Residue Substitutions in a Minibinder Against a Phage Tail Assembly Protein

The target is a phage tail assembly protein from Archaea, and the sequence shown may be one domain of it.

Target sequence: MPLKLQGVLSDKITINDYTFEVKGLSRLKAYEYLKKVQEMKLQSEDKVNVDTVCELENWLVDQAISDEKGRQLVKDLPRNEFDQVINLIFKLSGLELTPESKNS

The binder is a minibinder of 78 residues.

Starting binder sequence: SEEERREKIKILKKMIKVVKKAIRIVNRLIDEANELLEEGPSPVLEEILIELLILLFKLQRMLVSLFSELEEEERALQ

The predicted pose of the binder on its target:
């Protein structure tokens, strides 16, 4: 039986009447993201560095959005709207928290 | 009103403290998972580590959002 796969998930978003594609991270990019979070933790040692957090968020945008104008529009969004785009990237990438489930 | 704004500022500061405590707890759990993984590979611990890293960044993003909101409220008070 042949294996059928769908590949990377995607969605479209619209900012100021401009519509563009957002893609989830590939497996290799998702691993790179996790490595960056772990490196950020080691450097911060329980303190949050706003610049480092924002740099990683911008990196996520750069990986998920190939459209240059779209990337700039997202990066210029107010914080609450920018967060929605980051959350979409996580959803498309399978990087959302998994609820614990017990069947017993 | 200025009274409502001052109350919101107090609430934001309390929320920041709670999120910072959560970050410290998650960081400790990540450290413990990494120490156990140094003793040998464990697929279960690796899955737990991944979930903790996802949670850590979510908490850090929440803290950044709270800092931004607090700064806005404090600026508006002046």
């Amino acid at each position: 039986m042949p294996l059928k796969l769908q590949g990377v998930l995607s969605d479209k978003i619209t900012i100021n009447d401009y519509t563009f594609e957002v893609k989830g991270l590939s497996r290799l990019k998702a691993y790179e993201y996790l490595k960056k979070v772990q490196e950020m933790k080691l450097q911060s040692e329980d303190k949050v560095n706003v610049d480092t957090v924002c740099e990683l968020e911008n990196w996520l945008v750069d990986q998920a959005i190939s459209d240059e104008k779209g990337r700039q529009l997202v990066k210029d969004l107010p914080r609450n709207e920018f967060d929605q785009v980051i959350n979409l990237i996580f959803k498309l990438s399978g990087l959302e928290l998994t609820p614990e489930s017990k069947n017993s | 009103s200025e009274e409502e704004r001052r109350e919101k500022i107090k609430i934001l500061k309390k929320m920041i403290k709670v999120v910072k405590k959560a970050i410290r707890i998650v960081n400790r759990l990540i450290d413990e998972a990494n120490e156990l993984l140094e003793e040998g590979p464990s697929p279960v611990l690796e899955e737990i580590l991944i979930e903790l890293l996802i949670l850590l960044f979510k908490l850090q993003r929440m803290l950044v959002s709270l800092f931004s909101e607090l700064e806005e409220e404090e600026r508006a008070l002046q």

Every structure here is computed, and the effect of each substitution is inferred from how a structure prediction model rates the interface, not measured; whether any of these designs really binds is unknown. Each candidate is compared with the parent, the best design so far, and replaces it only if predicted to be stronger.

The first candidate carries D31->S and R61->K. With these two substitutions, the affinity of the binder for the target is predicted to fall sharply, and the parent stays. In the parent, D31 on the binder's first helix forms a salt bridge with target K41. R61, on the second helix, pairs with target E57 and D83, hydrogen-bonds to N87 and packs on E57 and I86, although target R79 is a like charge nearby. The model places neither new side chain dependably. Serine has no charge to offer K41, which may be part of the loss, but lysine keeps the charge of R61, and the pair cannot be separated here.

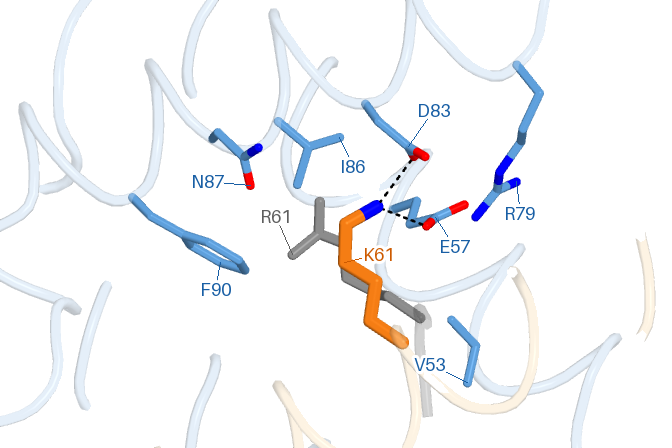
R61->K in close-up, with the old side chain gray, the new one orange and target residues V53, E57, R79, D83, I86, N87 and F90 blue. These views use one predicted model apiece and draw its polar contacts as dashes; the text goes by what most predictions agree on, which may be fewer bonds.

The next candidate carries I48->A alone. Set against the parent, it is predicted to be equivalent, and the substitution is not carried forward. I48 lies on the second helix but has no steady contact with the target, and neither does A48. Trimming a side chain that does not touch the target would be expected to change little at the interface.

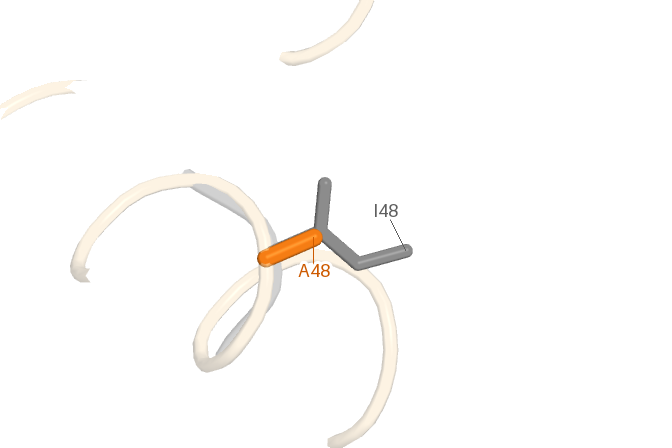
I48->A in close-up, with no target residue close enough to be drawn.

Next comes E51->S, also on the second helix. Carrying it, the binder is probably no different from the parent, which is retained. E51 hydrogen-bonds to target T98, both to its side chain and to its backbone, and packs against it. The shorter S51 gives all of this up and only grazes target L97. The prediction does not change with the loss, which suggests that these bonds at the end of the target chain contribute little.

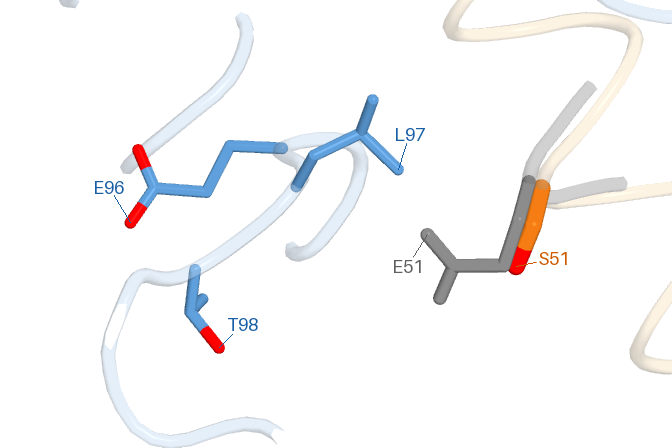
E51->S in close-up, with target residues E96, L97 and T98.

The next substitution is V64->F. With it, the affinity of the binder for the target is predicted to fall by a wide margin, so V64 stays. This valine of the second helix packs on target V50, V53 and the side chain of R79. The model finds no reliable position for F64. As the substitution stands alone, the loss belongs to it, and the likely reason is size: a phenyl ring may be too bulky for the space that valine fills.

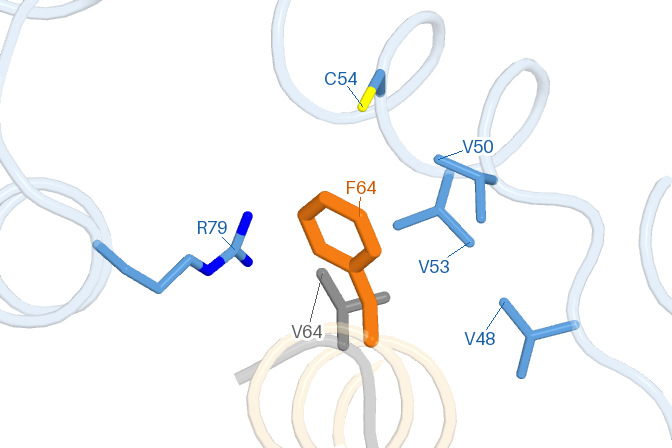
V64->F in close-up, with target residues V48, V50, V53, C54 and R79.

Another candidate combines L49->Y and I54->F, both on the second helix. Set against the parent, it is predicted to be weaker, and neither substitution is kept. L49 has no steady contact with the target, while I54 packs on target L95 and L97. Neither aromatic side chain is placed with confidence. Both are larger than the residues they replace, so crowding is a possible cause, but the result does not show which of the two is responsible.

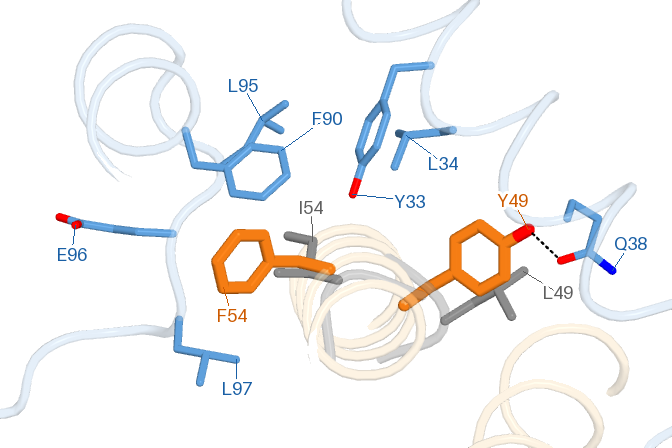
I54->F and L49->Y in close-up, with target residues Y33, L34, Q38, F90, L95, E96 and L97.

The following candidate changes the first helix, with R24->K and N27->E. Carrying both, the binder is probably weaker than the parent, which stays in place. R24 makes only a marginal contact with target D46, and K24 makes a similarly slight one with E45. N27 packs on target K41, whereas E27 hardly meets it. The glutamate might have been expected to attract K41, but it also brings negative charge near the acidic E45 and D46, which may count against it. The two effects are not separated.

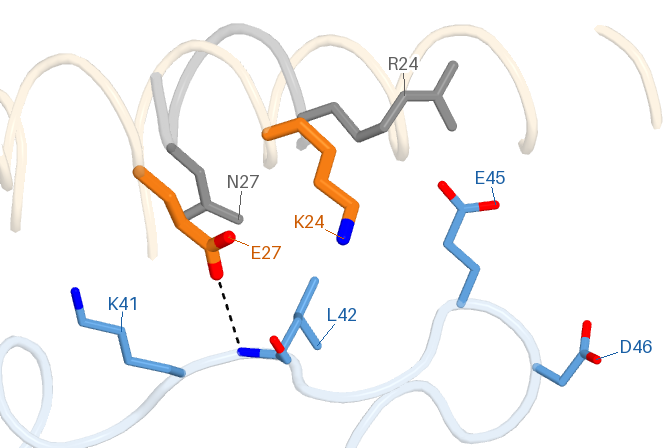
N27->E and R24->K in close-up, with target residues K41, L42, E45 and D46.

I50->V and F57->Y, both on the second helix, are then tried together. With them, the affinity of the binder for the target is predicted to fall steeply, and neither is adopted. I50 packs on target L34. F57 has a far larger contact, packing on target Y33, V37, M40, V53, L56, E57 and F90. The model settles on no position for either replacement. Tyrosine would bring a polar hydroxyl into these mostly oily surroundings, a plausible cost, though the smaller V50 may share the blame.

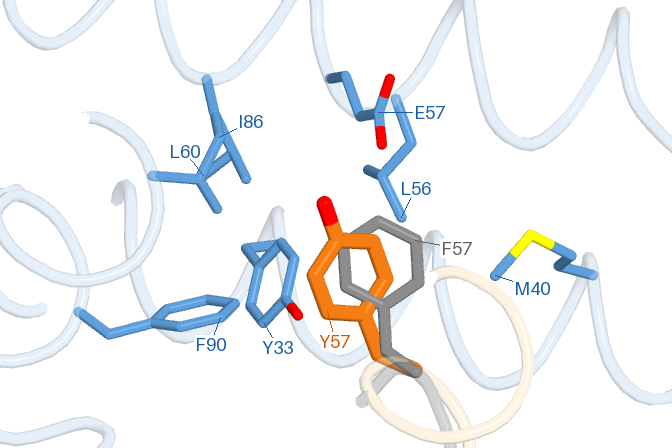
F57->Y in close-up, with target residues Y33, M40, L56, E57, L60, I86 and F90.

Position 51 is revisited with E51->Q. Set against the parent, this candidate is predicted to be equivalent, and E51 remains. Q51 keeps the hydrogen bond to the backbone of target T98 but loses the one to its side chain, along with the packing. Glutamine is close to glutamate in size but has no charge, so a negative charge does not seem to be needed here. That agrees with the serine result at the same position.

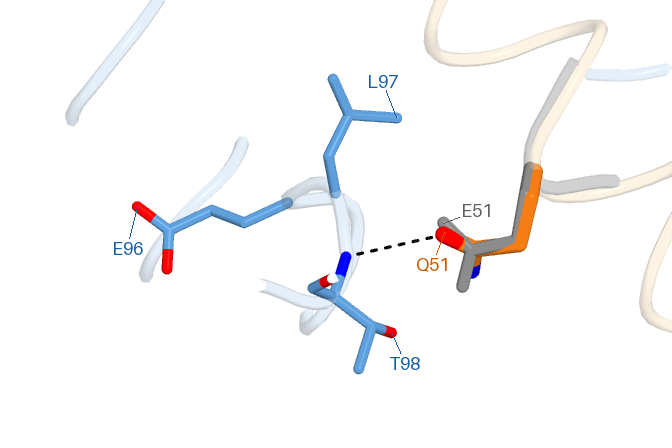
E51->Q in close-up, with target residues E96, L97 and T98.

The next pair is I50->V with R61->N. Carrying both, the binder is probably much weaker than the parent, which is kept. I50 again gives up its place against target L34, and R61 its salt bridges to E57 and D83, its hydrogen bond to N87 and its packing on E57 and I86. Neither new side chain has a dependable position. Asparagine is shorter than arginine and uncharged, so it cannot replace the salt bridges, but I50->V may contribute as well.

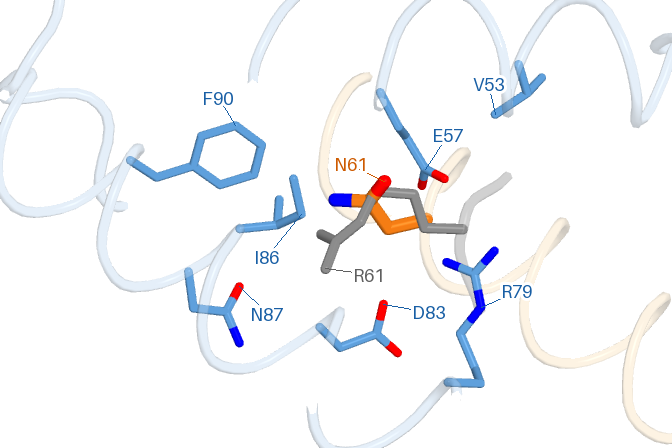
R61->N in close-up, with target residues V53, E57, R79, D83, I86, N87 and F90.

R61->M then tests position 61 alone. With it, the affinity of the binder for the target is predicted to fall, and R61 is retained. M61 packs on target I86 and F90, so an oily contact survives, but the salt bridges to E57 and D83 and the hydrogen bond to N87 are gone. Since nothing else changes, the loss can be assigned to this position, probably because methionine has no charge with which to answer the two acids.

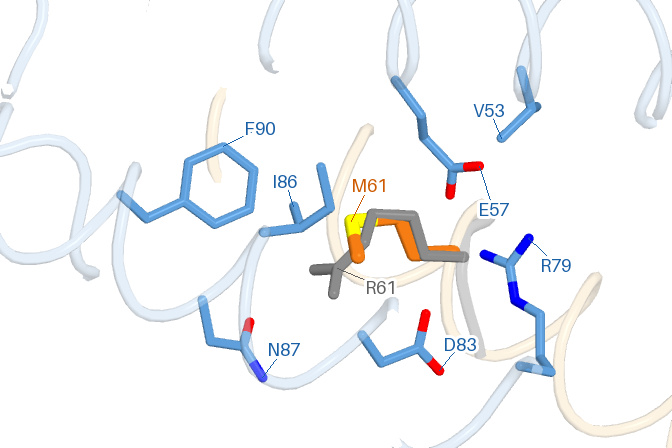
R61->M in close-up, with target residues V53, E57, R79, D83, I86, N87 and F90.

The next candidate carries K58->Q, on the second helix. Set against the parent, it is predicted to be stronger, and Q58 is carried forward in a new parent. K58 makes only a faint contact with target L97, and Q58 has no steady contact at all. The contacts therefore do not explain the gain. The substitution does remove a positive charge, but nothing here shows that this is the cause.

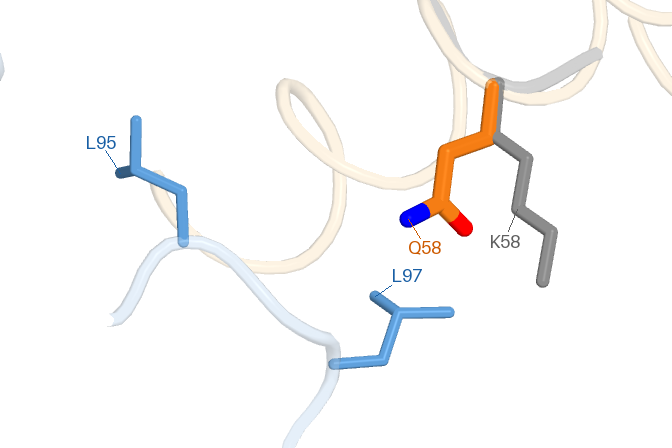
K58->Q in close-up, with target residues L95 and L97.

I30->L, on the first helix, is now joined with L55->R, on the second. Carrying both, the binder is probably weaker than the parent, and neither is kept. I30 packs on target K41, but L30 has no steady contact. L55 packs on target L97, which R55 only brushes. Elsewhere, E51 loses its hydrogen bonds to T98 and F67 its packing on V50. A charged arginine is a poor match for an oily leucine, which may explain part of the drop, but the two substitutions are not told apart.

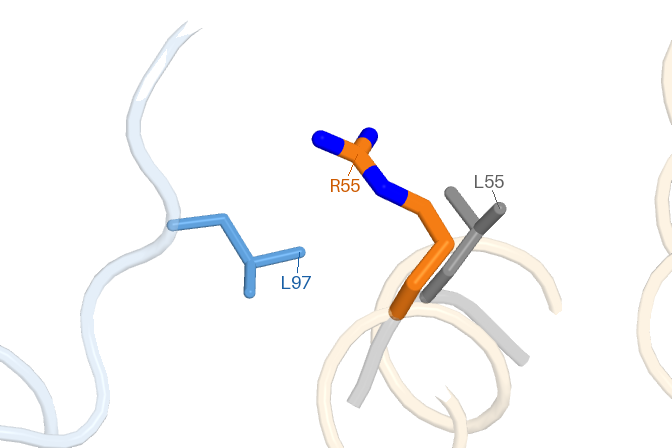
L55->R in close-up, with target residue L97.

I48->A returns, this time with L63->V, both on the second helix. With them, the affinity of the binder for the target is predicted to rise by a wide margin, and both are carried forward. A48, like I48, has no steady contact. V63 still packs on target V48, as L63 did, while Q60 now also packs on M40 and S68 on R79. Because I48->A alone made no difference in an earlier parent, L63->V is the likelier source, perhaps because the smaller side chain fits more easily. That remains an inference, as L63->V is not tested alone.

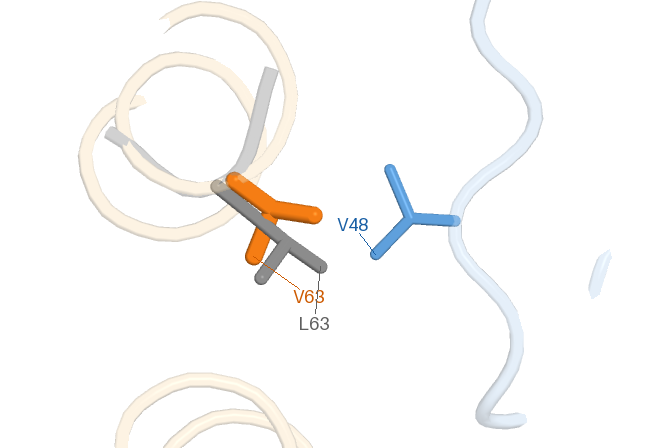
L63->V in close-up, with target residue V48.

The next candidate carries L56->Y and Q60->K on the second helix. Set against the parent, it is predicted to be stronger, and both substitutions join the new parent. L56 packs only on target K41. Y56 packs on V37, M40, K41 and E45, and its side chain hydrogen-bonds to the backbone of E45. Q60 packs on M40 and V48; K60 instead hydrogen-bonds to S44 and to the backbone of E45 and K47. Nearby, N27 shifts its hydrogen bonds to K41 and the side chain of E45, and I23 gains packing on D46. Tyrosine is both larger than leucine and able to hydrogen-bond, which plausibly helps, but the gain belongs to the pair.

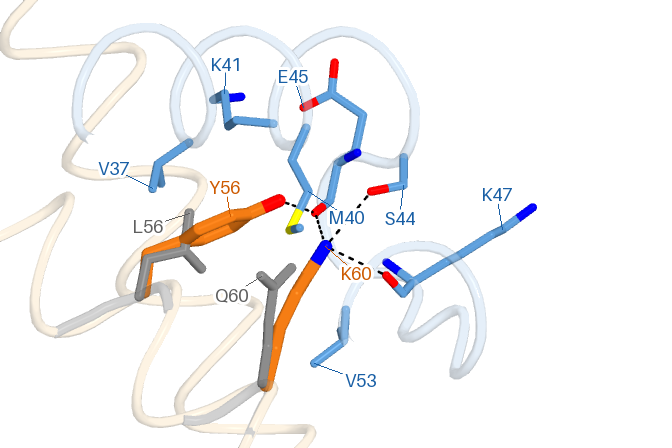
Q60->K and L56->Y in close-up, with target residues V37, M40, K41, S44, E45, K47 and V53.

D31->H and L53->S follow, one on each helix. Carrying both, the binder is probably far weaker than the parent, which is retained. D31 has its salt bridge with target K41, despite a like charge at E45, and H31 has no steady contact. L53 packs on target V37 and Q38; S53 has only a hydrogen bond to Q38. R24 gains a salt bridge with D46, but Y56 loses its bond to the backbone of E45. Losing both the charge pair and the oily packing may account for the drop, in shares that cannot be assigned.

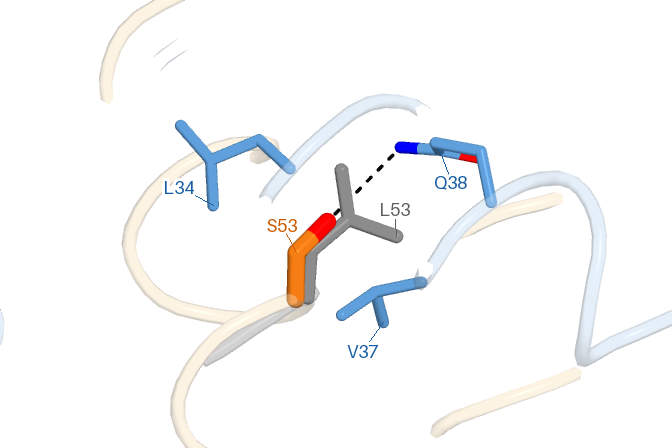
L53->S in close-up, with target residues L34, V37 and Q38.

Another candidate carries E51->R and R61->F, on the second helix. With them, the affinity of the binder for the target is predicted to fall, and neither is adopted. R51 loses the hydrogen bonds to T98 and lies only loosely against E96 and L97. F61 packs on target E57, D83, I86 and F90, but has no salt bridge or hydrogen bond to offer. As with methionine, oily contact does not seem to make up for the lost charge, although E51->R may also contribute.

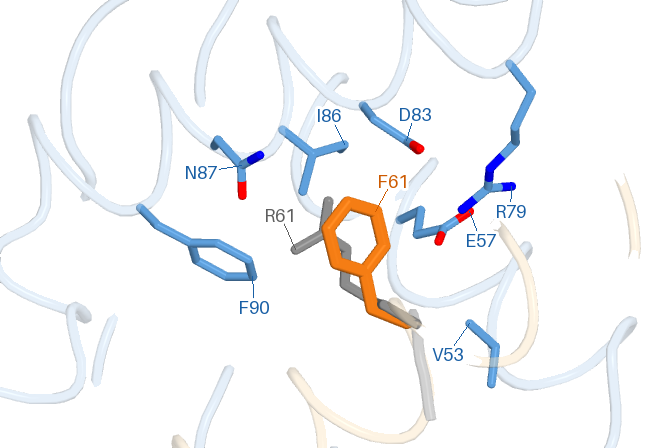
R61->F in close-up, with target residues V53, E57, R79, D83, I86, N87 and F90.

The best design overall is therefore the parent that gained L56->Y and Q60->K. It carries I48->A, L56->Y, K58->Q, Q60->K and L63->V, and is predicted to be a far stronger binder than the starting design.

Final binder sequence: SEEERREKIKILKKMIKVVKKAIRIVNRLIDEANELLEEGPSPVLEEALIELLILYFQLKRMVVSLFSELEEEERALQ

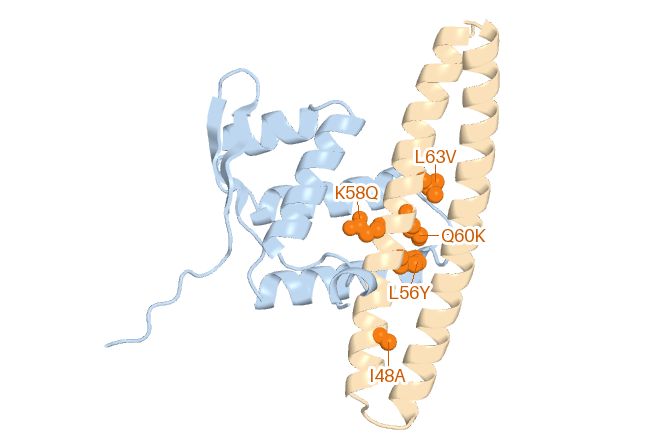
The whole final complex, with the target pale blue, the binder pale orange and the side chains that differ from the start shown as orange spheres.

What this target wants, as far as the predictions show, is a second helix that is oily in the middle and carefully charged at a few points. F57 has the broadest oily contact, among Y33, V37, M40, V53, L56 and F90, and the predictions favor keeping it, although tyrosine was tried there only alongside I50->V. V64 should stay small, since phenylalanine alone is predicted to be much worse. Valine at position 63 is favored against V48, with some doubt because it arrived with I48->A.

Position 61 calls for arginine, which meets E57, D83 and N87 together. Methionine alone is predicted to weaken the binder, and lysine, asparagine and phenylalanine all appear in weaker pairs. Around E45, the predictions favor tyrosine at 56 and lysine at 60 as a pair. On the first helix, aspartate at 31 suits K41, and both candidates that replace it are predicted to be far weaker, though each carries a second change.

Position 51 is more tolerant: serine and glutamine are both predicted to match glutamate, so the hydrogen bonds to T98 look dispensable. Glutamine is favored over lysine at 58, for reasons the contacts do not reveal. The things to avoid are an oily side chain in place of R61 and a bulky ring at 64. With less certainty, because the evidence comes from pairs, the predictions also disfavor polar or charged replacements for L53 and L55, and larger aromatics at 49 and 54.